# Designing a minibinder for a CheY-like receiver domain

A leucine juts from a helix of the target, offering a nonpolar knob to any binder that settles over it. The target is a CheY chemotaxis protein, or CheY-like receiver domain, from Algoriphagus.

Target sequence: MEFSEIVLIDDDKLYTEVVKRRLCGFGFRNKVRIFLDGSPAIDYIRSLSNNLNFQETILILLDLKMPVMDGWAFLDEFGKFDYHFKERFKIVVITNFIGMEQRNRAVSYKEVIGYYHKPFNKTSVRGILEDLKVSFYEE

Starting binder, a helical minibinder of 75 residues: MSRRERRRVVIVLRLLAYLHKRGKLTAEEAERLAEIILEADPDDQGDYAKDVMDYAMDLKGDDDPESRRLARLAQ

That leucine is the target's Leu14. Tyr15 and Val18 extend its nonpolar patch, with acidic Asp12 at one end, basic Arg21 and Arg22 at the other, and Pro119 through Lys122 alongside. The binder faces this site with helices 2 and 3.

All structures and outcomes here are computed, and none has been checked by experiment. Each design is built from and compared with the current lead, initially the starting binder. Edits always refer to binder positions.

## Design 1: Y48W

Binder Tyr48, on helix 3, rests against the target's Val18, Arg22, Pro119 and Phe120 and hydrogen-bonds to the Phe120 backbone. Should we expect Y48W to leave binding intact, or change it?

Leave it about intact, the prediction says, and the lead keeps Tyr48. Tryptophan loses the hydrogen bond but also reaches target Tyr15 and Val19, while binder Asp44 gains a salt bridge to target Arg22. Binder Ile36 and Asp47 lose some packing, so gains and losses may cancel.

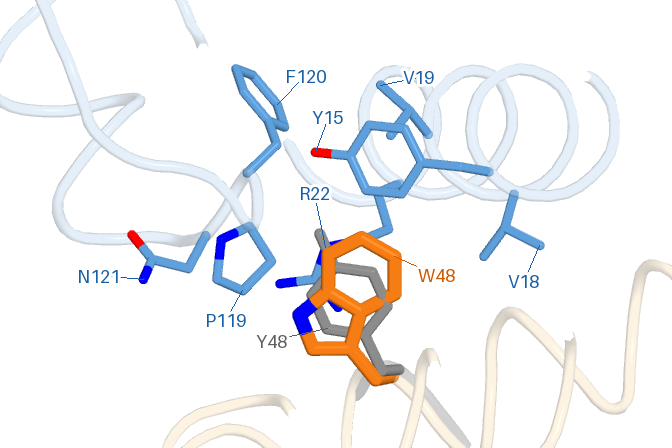
Y48W near target Val18, Arg22 and Phe120, with the old side chain in gray, the new one in orange and target residues in blue. In every panel, a dashed line is a polar contact in that particular model; the text counts only contacts that most of the models share.

## Design 2: L33W and I36M

On binder helix 2, Leu33 touches the target's Leu14, and Ile36 touches its Leu14, Tyr15 and Val18. Do L33W and I36M improve complementarity at the interface?

No, predicted binding worsens sharply, and no reliable bound arrangement emerges. The bulky ring or the longer methionine may crowd the patch, but their effects cannot be separated.

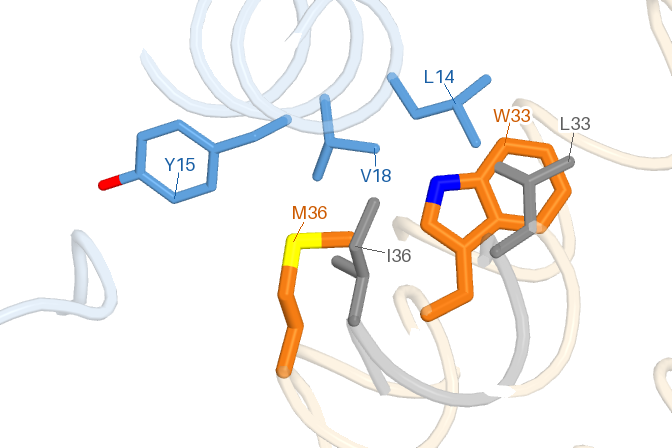
L33W and I36M beside target Leu14, Tyr15 and Val18.

## Design 3: I36P

Binder Ile36 lies across the target's Leu14, Tyr15 and Val18. Does I36P make the binder stickier?

No, it is predicted to be about equally sticky, and the lead stands. Proline touches target Pro119 instead, as does binder Glu39, while binder Asp41 and Asp43 gain hydrogen bonds to target Thr123 and Lys122. These contacts may compensate for the lost packing and for binder Tyr48 losing its hydrogen bond.

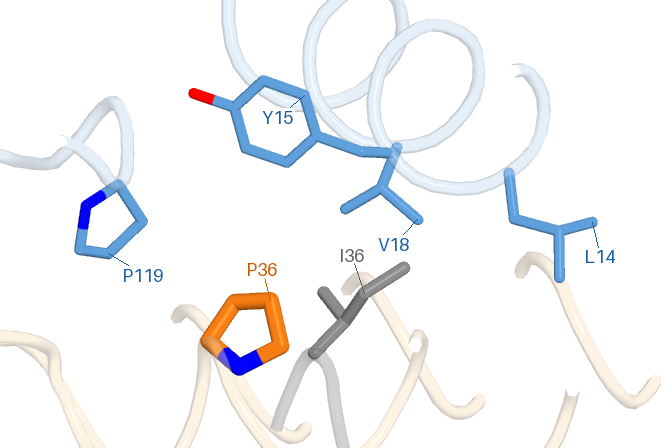
I36P with target Leu14, Tyr15, Val18 and Pro119.

## Design 4: L33P

Binder Leu33 leans on target Leu14 from within helix 2. Could L33P cost the binder some of its grip?

Yes, the predicted grip loosens greatly, leaving the binder's placement uncertain. Proline cannot donate a backbone hydrogen bond, and it may distort the helix more here than at position 36, nearer the end.

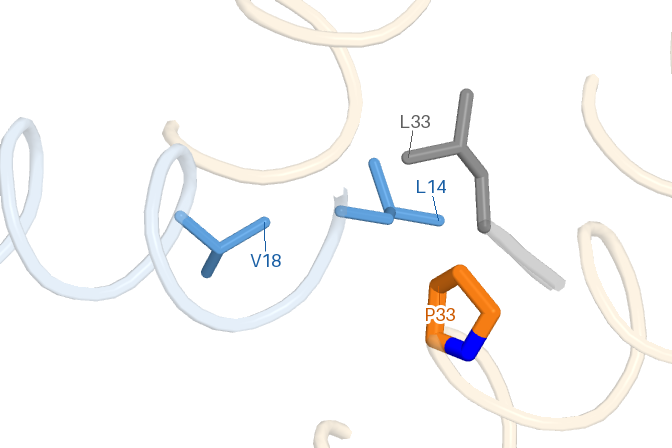
L33P beside target Leu14 and Val18.

## Design 5: Y48D and L59F

Binder Tyr48 sits between the target's helix and its Phe120 loop, while Leu59, farther along binder helix 3, makes no lasting contact. Should we expect Y48D and L59F to leave binding intact, or change it?

Change it, much for the worse, with no dependable complex predicted. A short, charged aspartate probably fills the ring's space poorly, although L59F may contribute.

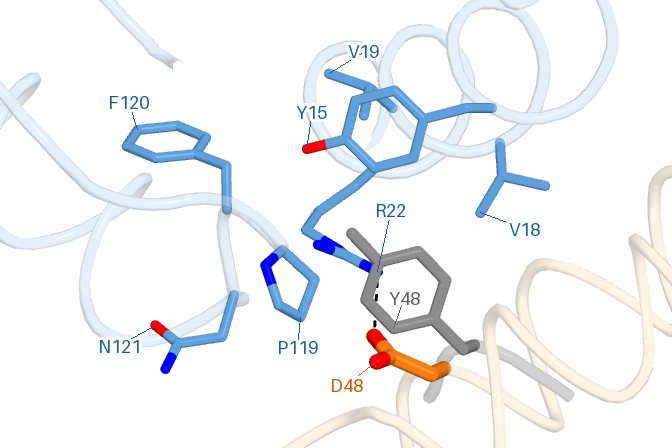
Y48D among target Val18, Arg22, Pro119 and Phe120.

## Design 6: E29R, D51N and D58F

Binder Glu29 touches target Leu14, while binder Asp51 and Asp58 form salt bridges with target Arg22 and Arg21, respectively. Do E29R, D51N and D58F improve complementarity?

No, computed binding is far worse, and the new contacts are too uncertain to read. Every edit removes an acid, which plausibly weakens attraction to the target's arginines.

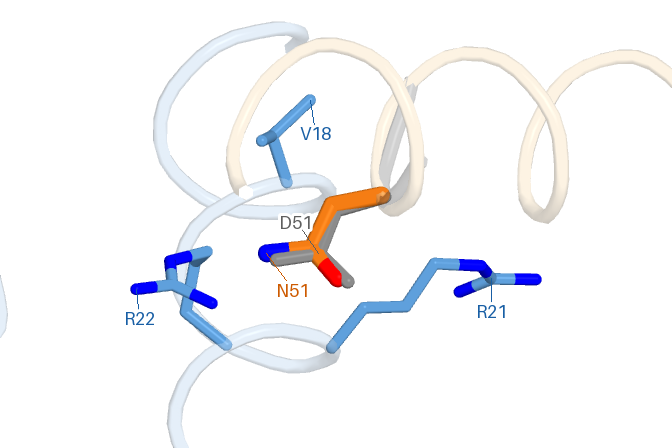
D51N, with the variant overlaid on the earlier design's pose, near target Val18, Arg21 and Arg22.

## Design 7: D44N, Y48N and D51F

Along binder helix 3, Asp44 hydrogen-bonds to target Asn121, Tyr48 to the target's Phe120 backbone, and Asp51 pairs with target Arg22. Do D44N, Y48N and D51F make the binder stickier?

No, it is predicted to be far less sticky and finds no convincing seat. Losing the ring at 48, shedding negative charge or adding bulk at 51 could each be responsible.

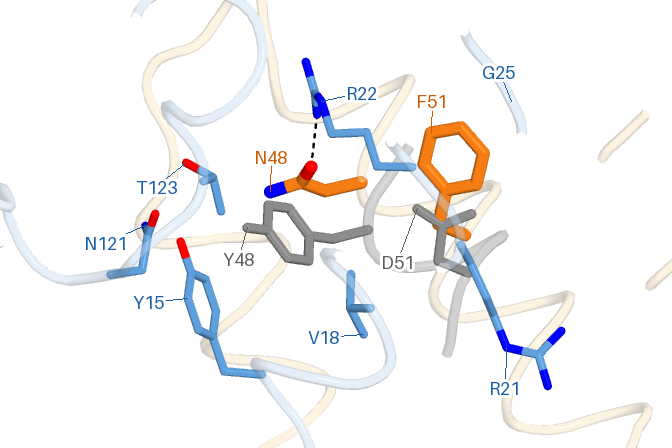
Y48N and D51F near target Val18, Arg21, Arg22 and Asn121.

## Design 8: L33V and I36L

Binder Leu33 and Ile36 both press on target Leu14. Could L33V and I36L cost the binder some of its grip?

Yes, the modelled grip loosens severely, and the binder cannot be placed with confidence. Both replacements remain nonpolar, which suggests that side-chain shape or helix preference matters too.

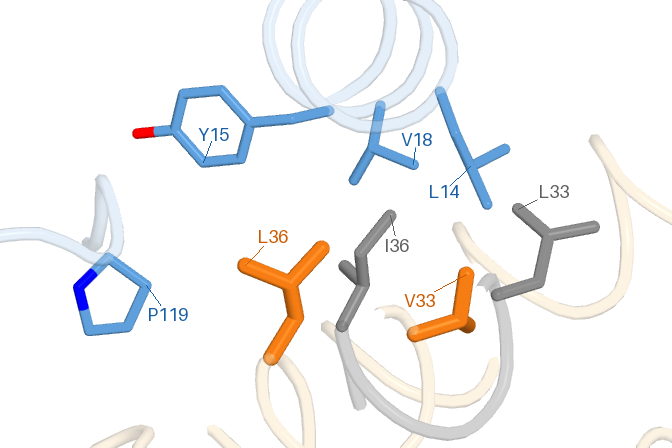
L33V and I36L with target Leu14, Tyr15, Val18 and Pro119.

## Design 9: E29R, I36L and D58R

Binder Glu29 and Ile36 contact the target's Leu14 patch, and binder Asp58 pairs with target Arg21. Should we expect E29R, I36L and D58R to leave binding intact, or change it?

Change it: predicted binding falls steeply, with no trustworthy arrangement. An arginine at 58 could repel target Arg21, but the other edits also appear in earlier poor designs, so the cause stays open.

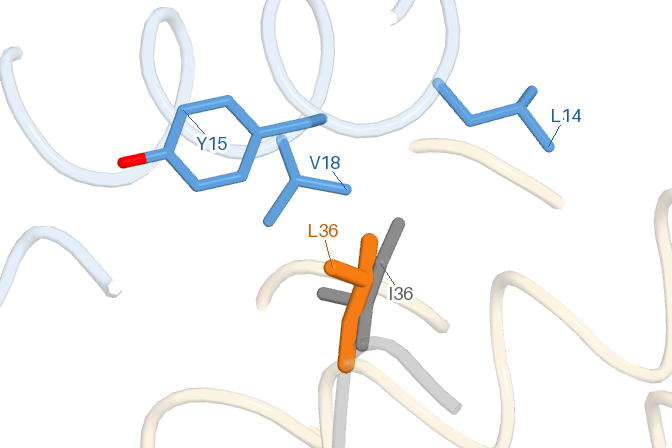
I36L beside target Leu14, Tyr15 and Val18.

## Design 10: L33F, E39N and A40F

Binder Leu33 meets target Leu14, while the binder's Glu39, ending helix 2, and Ala40, in the following loop, only graze target Pro119. Do L33F, E39N and A40F improve complementarity?

No, binding is expected to worsen greatly. The added rings may be hard to accommodate, but there is no reliable complex to show where.

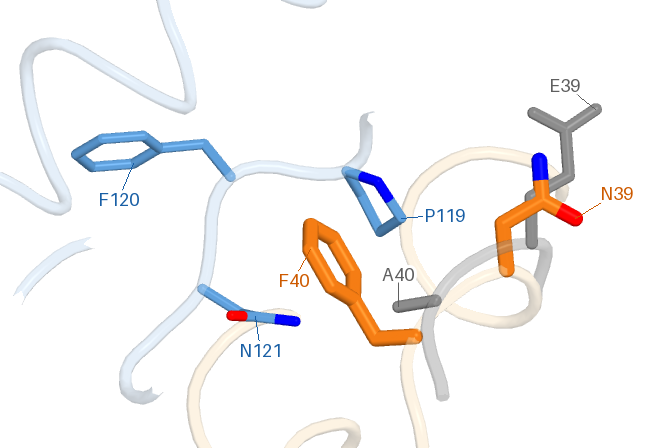
E39N and A40F near target Pro119, Phe120 and Asn121.

## Design 11: V9I and D58E

Binder Val9, on helix 1, has no regular contact with the target, and binder Asp58 forms a salt bridge with target Arg21. Do V9I and D58E make the binder stickier?

Yes, it is predicted to be stickier and becomes the current lead, carrying both edits forward. Glu58 keeps the salt bridge, and Ile9 stays off the interface. Glutamate's longer reach and greater liking for helices may help, as may internal packing by isoleucine, but the contacts alone do not explain the gain.

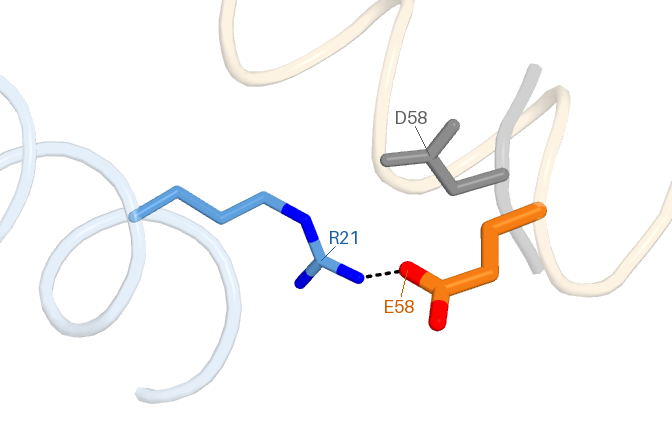
D58E beside target Arg21.

## Design 12: D43M, Y48S and E58K

Binder Asp43 brushes target Lys122, binder Tyr48 nestles against target Val18, Arg22 and Phe120, and binder Glu58 pairs with target Arg21. Could D43M, Y48S and E58K cost the binder some of its grip?

Yes, the predicted grip is far looser. Met43 still only brushes Lys122, Ser48 scarcely reaches Arg22, and Lys58 puts a positive charge beside Arg21. Binder Asp47 also loses its salt bridge to Arg22. Lost ring packing and charge repulsion probably both contribute.

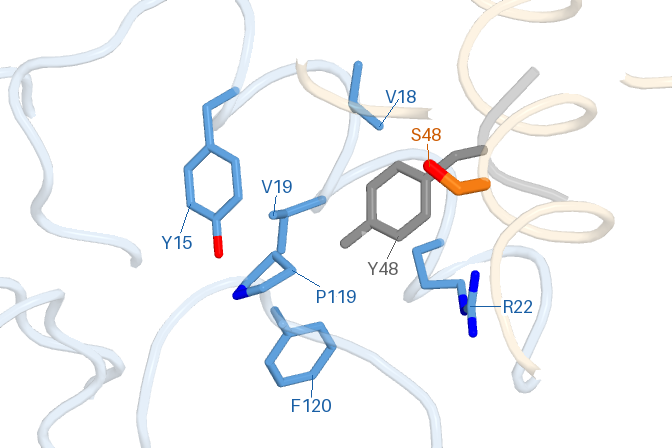
Y48S among target Val18, Arg22, Pro119 and Phe120.

## Design 13: D44E, D51S and A56L

On binder helix 3, Asp44 touches target Asn121, Asp51 lies against target Arg21 and pairs with target Arg22, and Ala56 has no lasting target contact. Should we expect D44E, D51S and A56L to leave binding intact, or change it?

Change it, for the better according to the prediction, and all three edits enter the current lead. Glu44 forms a salt bridge with target Arg22 and a hydrogen bond to the target's Lys122 backbone. Ser51 gives up its salt bridge and backbone hydrogen bond to Arg22 but still touches both arginines, and Leu56 stays off the target. The longer acid may take over the pairing with Arg22, though no edit is tested alone.

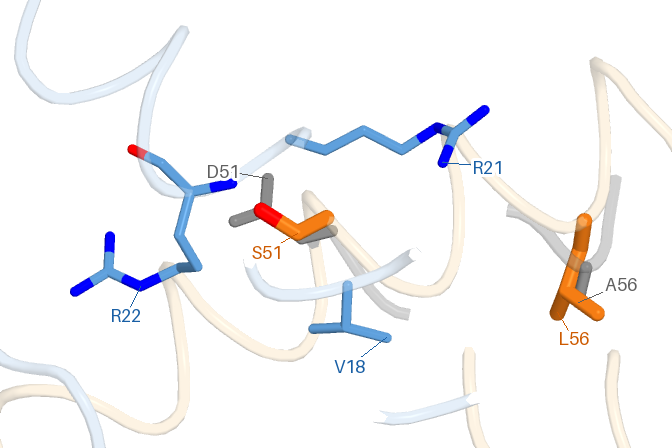
D51S and A56L with target Val18, Arg21 and Arg22.

## Design 14: L16I

Binder Leu16, on helix 1, makes no consistent contact with the target. Does L16I improve complementarity?

No, predicted binding is essentially unchanged, and the lead keeps Leu16. Isoleucine does not engage the target either, which probably explains why the swap matters so little.

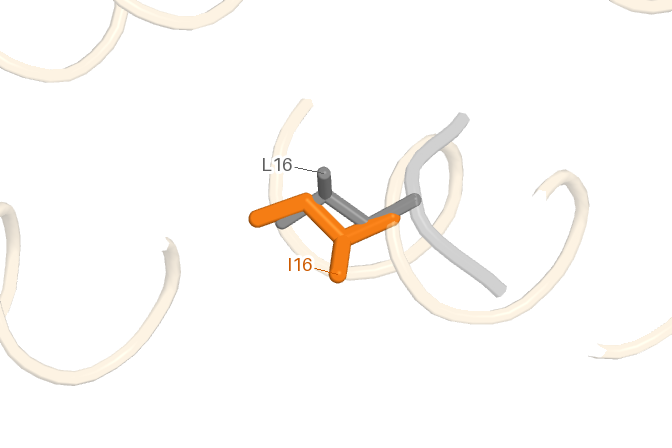
L16I, with no target residue near enough to be drawn.

## Design 15: L59E

Binder Leu59, on helix 3, only skims target Arg21 in the current lead. Does L59E make the binder stickier?

Yes, it is computed to be stickier and becomes the current lead. Glu59 joins binder Glu58 in pairing with Arg21. This edit stands alone, so it earns the credit, most likely because an acid suits the arginine's charged tip better than leucine does.

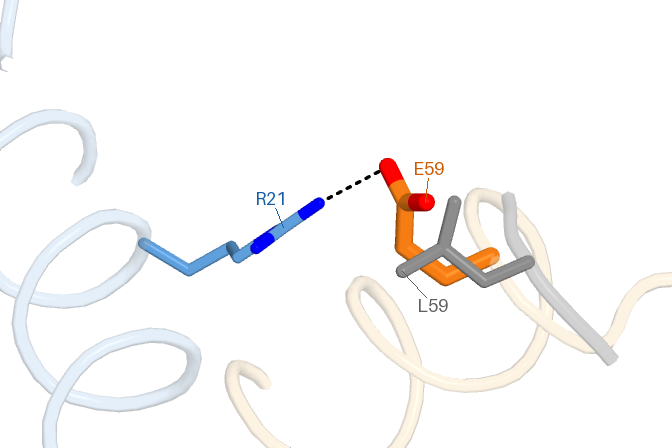
L59E beside target Arg21.

## Design 16: R32V

Binder Arg32, on helix 2, forms a salt bridge with target Asp12 and lies against target Leu14. Could R32V cost the binder some of its grip?

Yes, the predicted grip loosens drastically, and no clear binding position remains. Short, uncharged valine cannot pair with Asp12 and probably covers less of Leu14.

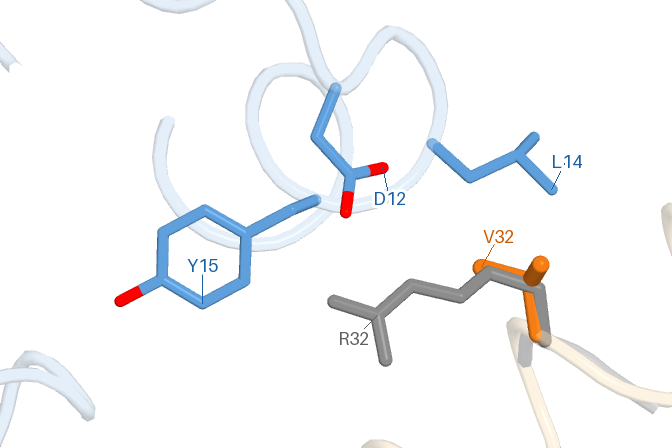
R32V, with the variant overlaid on the earlier design's pose, near target Asp12, Leu14 and Tyr15.

## Design 17: I36S

Binder Ile36 still covers target Leu14, Tyr15 and Val18. Should we expect I36S to leave binding intact, or change it?

Change it, much for the worse, with no credible complex predicted. Small, polar serine probably leaves the nonpolar patch poorly covered. Proline's tolerance in design 3 suggests that isoleucine itself is not essential, but proline is nonpolar and comes with alternative contacts.

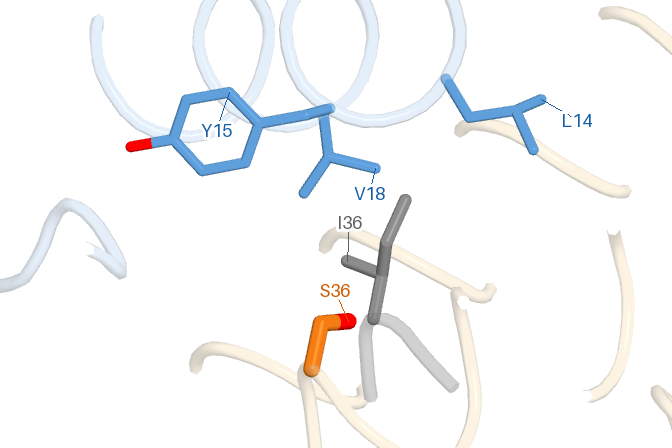
I36S beside target Leu14, Tyr15 and Val18.

## The final lead

The best overall is design 15, which carries V9I, D44E, D51S, A56L, D58E and L59E. It is predicted to bind far better than the starting binder, and its interface is modelled with confidence.

Final sequence: MSRRERRRIVIVLRLLAYLHKRGKLTAEEAERLAEIILEADPDEQGDYAKSVMDYLMEEKGDDDPESRRLARLAQ

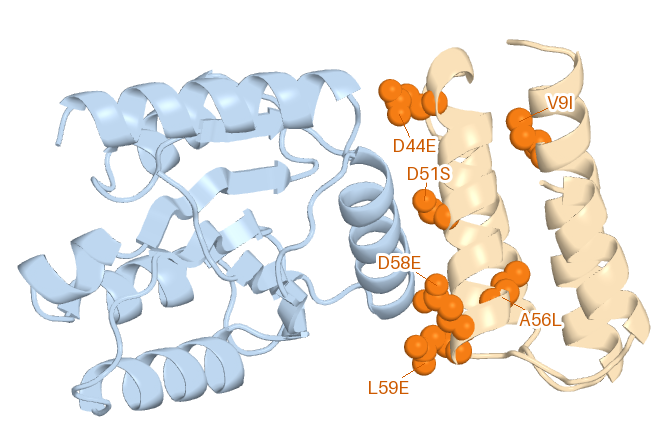
The whole final complex, with the target in pale blue, the binder in pale orange and side chains that differ from the start as orange spheres.

## What this target wants from a binder

On binder helix 2, the predictions favor a close fit around target Leu14: leucine at 33, a nonpolar residue such as isoleucine at 36, and arginine at 32 to reach target Asp12. Binder Glu29, Val52 and Tyr55 complete the cover over target Leu14 and Val18, though their individual importance is untested.

On helix 3, they favor an aromatic ring at 48, where tyrosine and tryptophan fare about equally, with acids on either side. Binder Glu44 and Asp47 meet target Arg22, Glu44 also reaches target Lys122, and binder Glu58 and Glu59 meet target Arg21. Position 51 can be a small, neutral serine, at least alongside Glu44 and Leu56.

The predictions argue most directly against valine at 32, proline at 33 and serine at 36. Combined edits also caution, less conclusively, against bulky rings at 33, reshaping 33 and 36 together, small polar residues at 48, and positive charge facing target Arg21.